Researcher: A phenylalanine juts from a helix of our target, a plasmid stabilization protein from Pseudidiomarina. The binder is a nanobody, and each chain is numbered sequentially.

Target: MIFWEMDALQDRFEFYRFIHAENPIAAERADVHLVKAIQRLEQFPELGVKRPDLPGRFLVIPSLSLTVLYTHELKEAVTTVYILRAWHEKRHYPPPFKQPSANS

Starting nanobody: QVQLQESGGGLVQAGGSLRLSCAASGFTSGILAMGWYRQAPGKEREFVAAIDRYGYTLYADSVKGRFTISRDNAKNTVYLQMNSLKPEDTAVYYCAALSRYRGIKTRYWGQGTQVTVSS

Modelled complex:
Amino acid sequence: MIFWEMDALQDRFEFYRFIHAENPIAAERADVHLVKAIQRLEQFPELGVKRPDLPGRFLVIPSLSLTVLYTHELKEAVTTVYILRAWHEKRHYPPPFKQPSANS
Amino acid sequence: QVQLQESGGGLVQAGGSLRLSCAASGFTSGILAMGWYRQAPGKEREFVAAIDRYGYTLYADSVKGRFTISRDNAKNTVYLQMNSLKPEDTAVYYCAALSRYRGIKTRYWGQGTQVTVSS
Repeated sequence: MIFWEMDALQDRFEFYRFIHAENPIAAERADVHLVKAIQRLEQFPELGVKRPDLPGRFLVIPSLSLTVLYTHELKEAVTTVYILRAWHEKRHYPPPFKQPSANS
Repeated sequence: QVQLQESGGGLVQAGGSLRLSCAASGFTSGILAMGWYRQAPGKEREFVAAIDRYGYTLYADSVKGRFTISRDNAKNTVYLQMNSLKPEDTAVYYCAALSRYRGIKTRYWGQGTQVTVSS
């Protein structure tokens, strides 16, 4: 299953708005593409590149110029993928070590 | 101090409707996004719906077309209109908000409200 952290949802909102400003139809198609790419991680959770300096993996989606930080766990034959962050390569984005938002 | 207060949960028959509310108070910085998550007994918490400060919305596929998230900026309140409810929608529904505290993105949770859908 796929779990979207709030930070990742905010990144997804920003990605959508960035494209939507120029082309609303392209924004919809890009978000669908993003969701489909992430859904593949349910079956293939190790597709992304493991980074030793970070707690997770990075999935590069070249057609969207987007990189997704995620973690995954296997518990009782169920894979859960936690989507932590997403960056567009042409935008300023947070440091690679940023953890999910602090729990209040 | 920051608080998120959910209300509107309850017991409803399948096919029925409920409207959840989440009132946010005590935020010193603007709220970047608000949303709803849910957790059924014995399951992981899952995303339901979110709305950002510009009014853009996102939904989980399982609720798309049945649930509508909306926001009243004057009251710092988000709503979840839940229609065509199914027994599978039975869960504790949690409000969540993303804001900044001293420049750091910080996630906040409400205490949850129970929604029970009987067949």

Modeller: That residue is target Phe13, which faces the binder's CDR2 loop. Every structure and outcome here is computed, not measured.

Researcher: What does the CDR3 mutation Leu98Asn do?

Modeller: It underperforms the start in silico. Leucine rests against target Met6 and Gln10, whereas the variant has no reliable pose. A polar amide probably makes a poor neighbor for methionine.

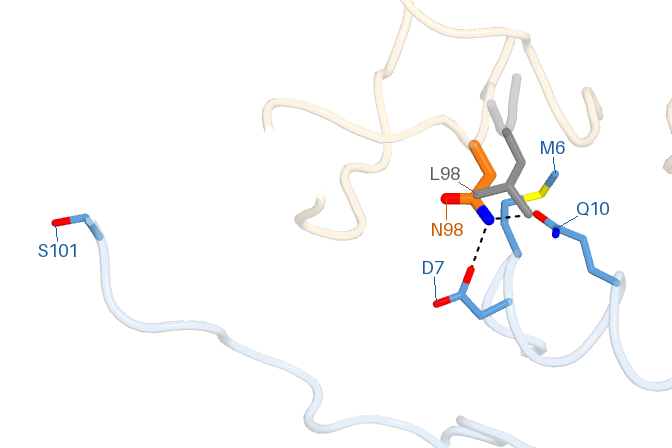
Leu98Asn beside target Met6, Asp7 and Gln10, with the old side chain gray, the new one orange and target residues blue. Here and below, any dashes link polar atoms that lie close in one sampled model; the text goes by what most predictions agree on, which may be fewer bonds.

Researcher: And Leu32Gln in CDR1 with Tyr56Phe in CDR2?

Modeller: The pair is computed to be unfavorable. Leu32 only grazes target Gln10, while Tyr56 covers target Phe13, Tyr16 and Arg17. The variant cannot be placed confidently, and neither mutation can be singled out.

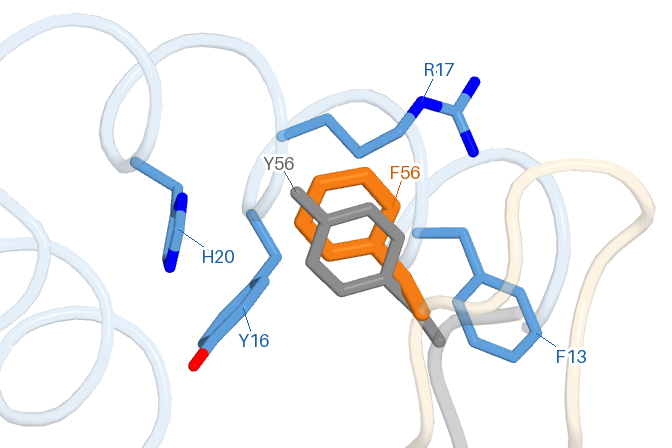
Tyr56Phe with target Phe13, Tyr16, Arg17 and His20.

Researcher: What about Tyr108His in CDR3?

Modeller: It outperforms the start in silico and becomes the running best. Tyrosine touches target Ser104; histidine has no lasting partner. The benefit may be indirect, since binder Leu32 now meets target Gln10, and binder Leu98 and Arg107 both reach target Asp7.

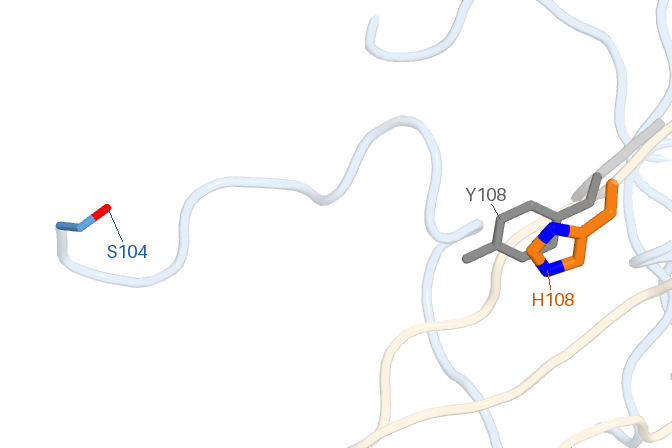
Tyr108His beside target Ser104.

Researcher: How do Ala50Ile and Leu58Gln fare together in CDR2?

Modeller: They underperform the running best badly in silico. Both original residues touch target Phe13, with Leu58 also against target Arg12, and the variant finds no dependable pose. Isoleucine may crowd the ring, or glutamine may weaken its nonpolar cover.

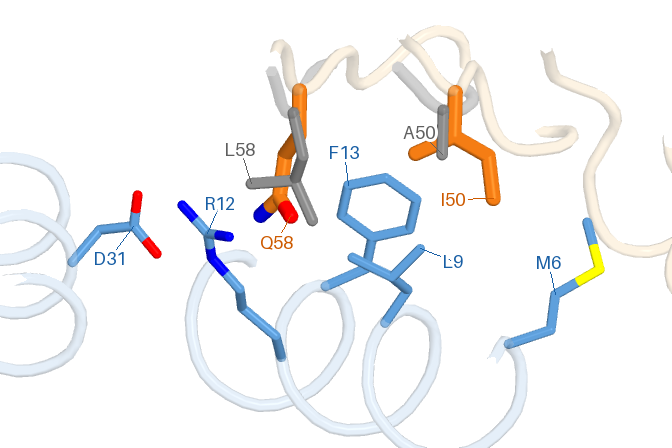
Ala50Ile and Leu58Gln near target Leu9, Arg12 and Phe13.

Researcher: Leu32Phe with the CDR2 mutation Asp52Glu?

Modeller: That is computed to be strongly unfavorable. Leu32 meets target Gln10, while Asp52 touches target Phe13 and forms a salt bridge with target Arg17. Either larger replacement might fit poorly, but the pose is too uncertain to tell.

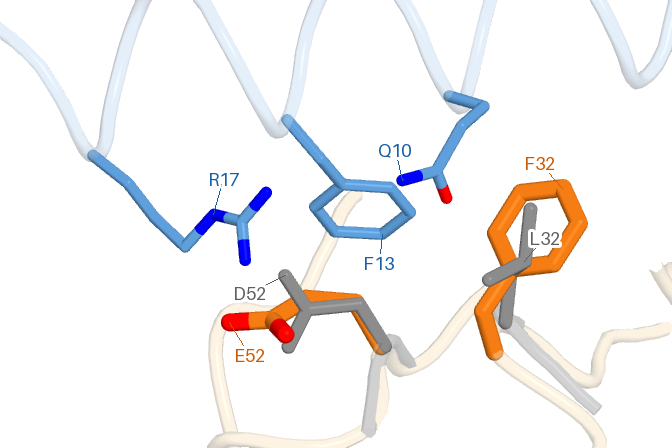
Leu32Phe and Asp52Glu laid onto the earlier design's pose, with target Gln10, Phe13 and Arg17.

Researcher: What of Tyr54Glu, also in CDR2?

Modeller: It underperforms in silico. Glutamate keeps tyrosine's contact with target Arg17 and even adds a salt bridge. Perhaps an aromatic ring against arginine is worth more than another charge pair, with binder Asp52 already supplying one.

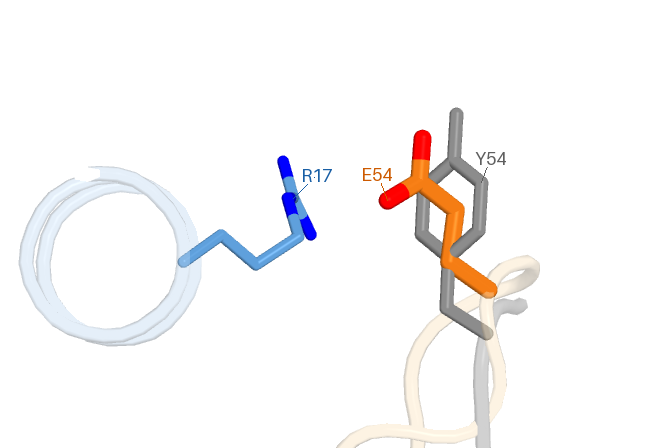
Tyr54Glu beside target Arg17.

Researcher: And Leu32Asn alone?

Modeller: In silico it underperforms by a wide margin. Leucine's contact with target Gln10 gives way to an unresolved pose. Asparagine is similar in size, which suggests that nonpolar character matters here.

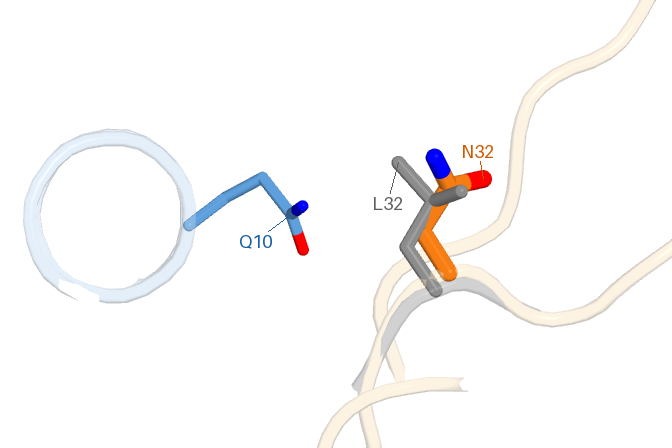
Leu32Asn beside target Gln10.

Researcher: What happens with Asp52Asn?

Modeller: The computed effect is very unfavorable. Aspartate touches target Phe13 and pairs with target Arg17; with asparagine, no trustworthy pose emerges. The shape hardly changes, so the lost negative charge is the likely cause.

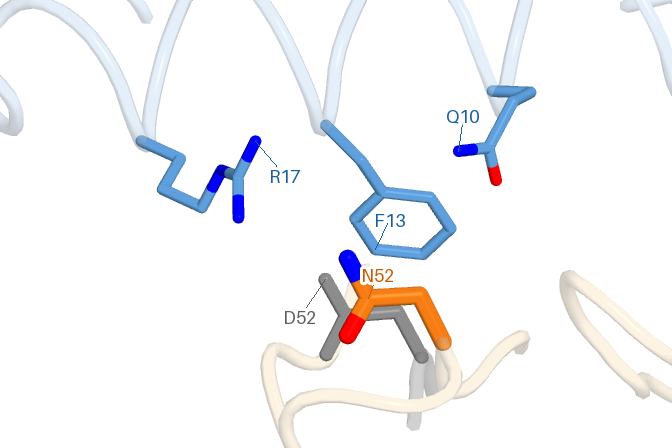
Asp52Asn with target Gln10, Phe13 and Arg17.

Researcher: Thr106Phe, in CDR3?

Modeller: It is computed to be neutral and is not kept. Neither side chain holds a contact with the target, which probably explains the indifference.

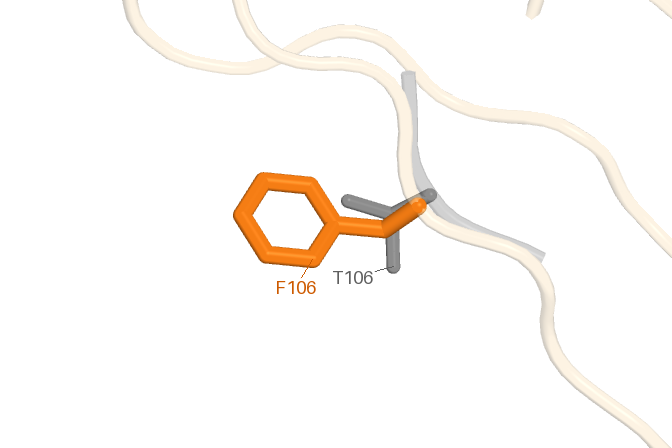
Thr106Phe, with no target residue near enough to draw.

Researcher: How about Ala33Val in CDR1 with Leu58Met?

Modeller: This variant outperforms in silico, and both mutations join the running best. Alanine touches only target Phe13, whereas valine also reaches target Met6 and Gln10. Methionine keeps leucine's contacts with target Arg12 and Phe13, and binder Lys105 gains a salt bridge to target Asp7. Valine may fill spare room, though its effect is not isolated here.

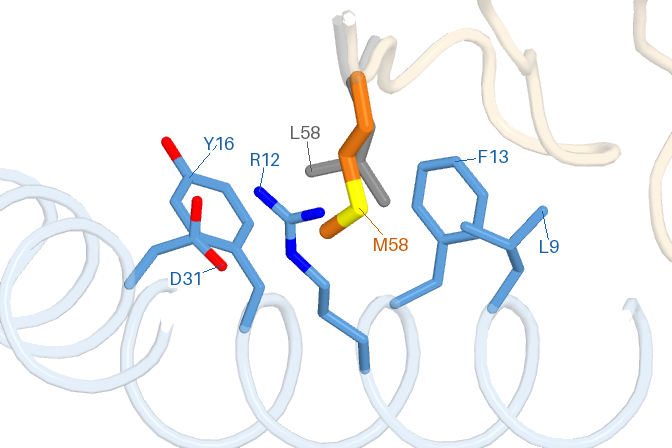
Leu58Met near target Arg12, Phe13 and Tyr16.

Researcher: Suppose Tyr56Phe is combined with the reversal Met58Leu?

Modeller: The variant roughly ties in silico, so the running best stands. Phenylalanine loses a hydrogen bond to target His20 but still lies against it and target Phe13, Tyr16 and Arg17. Leucine keeps methionine's partners, and binder Lys64 gains a salt bridge to target Glu28. The ring at 56 seems to matter more than its hydroxyl.

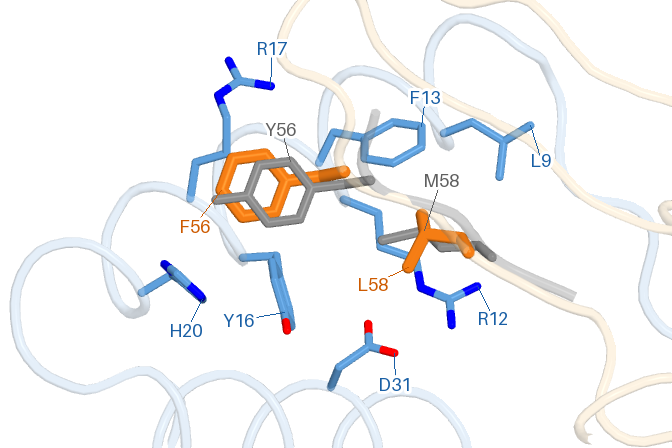
Tyr56Phe and Met58Leu with target Arg12, Phe13, Tyr16, Arg17 and His20.

Researcher: Ala50Val with Leu98Ile?

Modeller: Together they are computed to be highly unfavorable. Position 50 still touches target Phe13, but position 98 loses target Asp7, keeping only Met6. Binder Val33 also loses target Met6 and Gln10, and binder Arg45 loses target Phe3. Branching near the backbone at either position may disturb the fit.

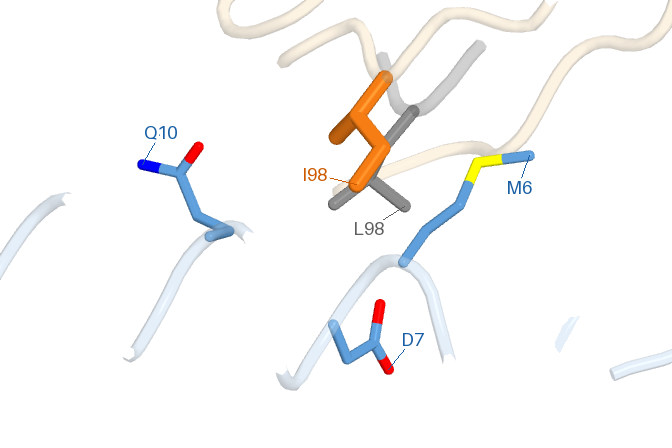
Leu98Ile with target Met6, Asp7 and Gln10.

Researcher: And Leu98Val by itself?

Modeller: It comes out about level in silico and is not carried forward. The pose shifts, and valine keeps target Met6 while trading target Asp7 for Gln10 and Phe97. Gains elsewhere, including a hydrogen bond from binder Tyr56 to target Asp31, may offset contacts lost by binder Val33 and Tyr37. Branching at 98 therefore seems tolerable in itself.

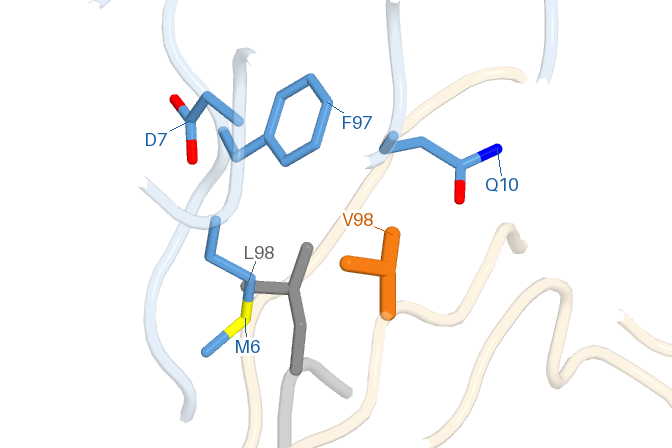
Leu98Val with target Met6, Asp7, Gln10 and Phe97.

Researcher: What about Leu98Trp with Ile51Val in CDR2?

Modeller: That variant underperforms severely in silico. Position 51 only brushes target Phe13 either way. Tryptophan keeps target Met6 and swaps target Asp7 for Gln10, while binder Val33 and Arg45 lose contacts. Its bulk may displace them, although the paired mutation leaves that uncertain.

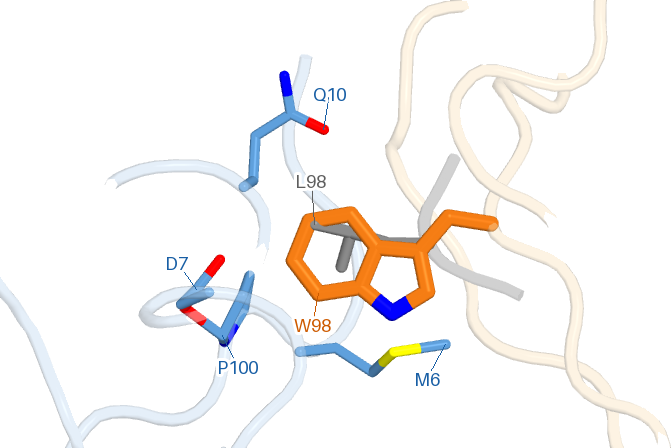
Leu98Trp with target Met6, Asp7, Gln10 and Pro100.

Researcher: Ile104Leu and Arg107Ala, both in CDR3?

Modeller: They are computed to be sharply unfavorable. Ile104 has no stable target contact, while Arg107 forms salt bridges with target Glu5 and Asp7 and leans on target Met6. Shortening the arginine is the likelier cause, but no clear pose supports that inference.

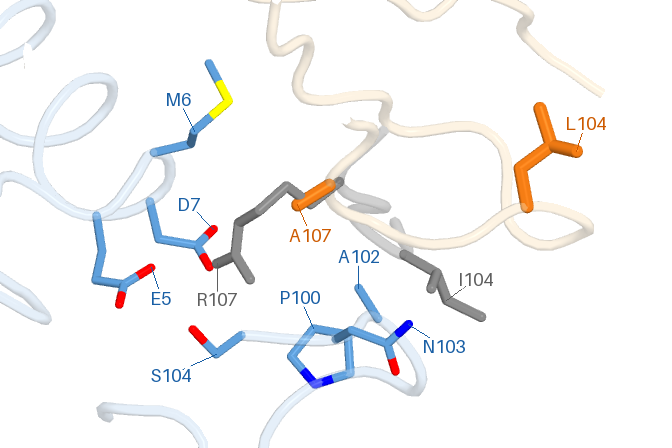
Ile104Leu and Arg107Ala laid onto the earlier design's pose, near target Glu5, Met6 and Asp7.

Researcher: And Arg107Thr?

Modeller: It outperforms the running best in silico and replaces it. Threonine gives up both salt bridges but stays against target Met6. Binder Met58 gains target Tyr16, and binder Trp109 gains target Phe3. Covering the methionine seems to count for more than charge, and alanine may be too small for that.

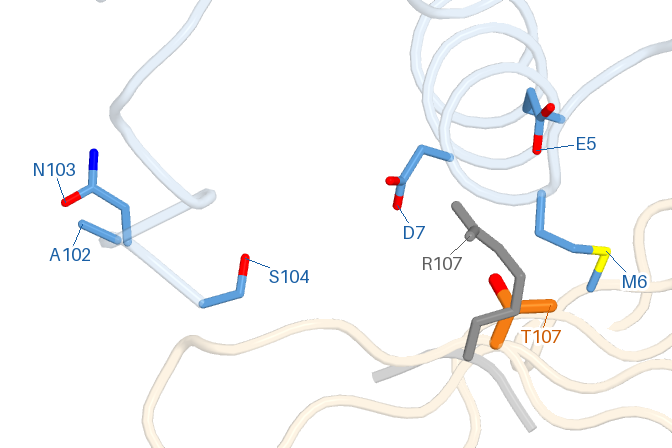
Arg107Thr near target Glu5, Met6 and Asp7.

Researcher: Which design ranks highest overall?

Modeller: The one carrying Ala33Val, Leu58Met, Arg107Thr and Tyr108His. It far outperforms the start in silico, with a confidently predicted interface.

Its sequence: QVQLQESGGGLVQAGGSLRLSCAASGFTSGILVMGWYRQAPGKEREFVAAIDRYGYTMYADSVKGRFTISRDNAKNTVYLQMNSLKPEDTAVYYCAALSRYRGIKTTHWGQGTQVTVSS

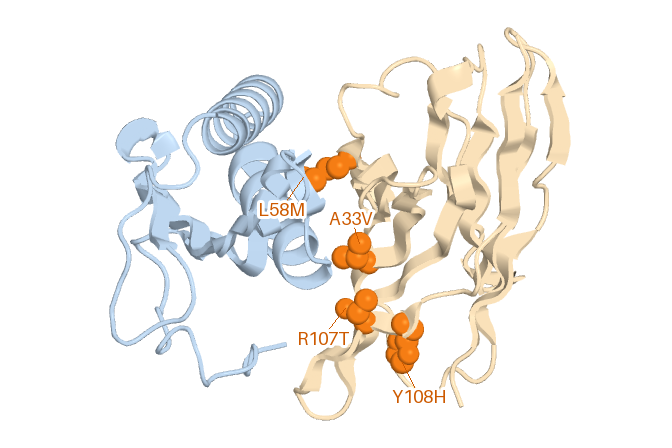
The whole final complex, with the target pale blue, the binder pale orange and side chains that differ from the start as orange spheres.

Researcher: So what does this target want from a binder?

Modeller: The predictions favor snug nonpolar cover for target Phe13 and Met6. Around Phe13, that means binder alanine at 50, an aromatic ring at 56, and methionine or leucine at 58. Around Met6, it means leucine or valine at 98 and threonine at 107, with binder Val33 spanning both patches. Framework Tyr37, Arg45, Phe47 and Trp109 cover the target strand bearing Phe3 and Trp4.

They also favor binder Asp52 and Tyr54 against target Arg17, binder Leu32 against target Gln10, and histidine over tyrosine at 108. They argue against polar amides at 32 or 98, removing the charge at 52 and, less certainly, extra bulk at 50 or 98. More salt bridges do not necessarily improve predicted binding.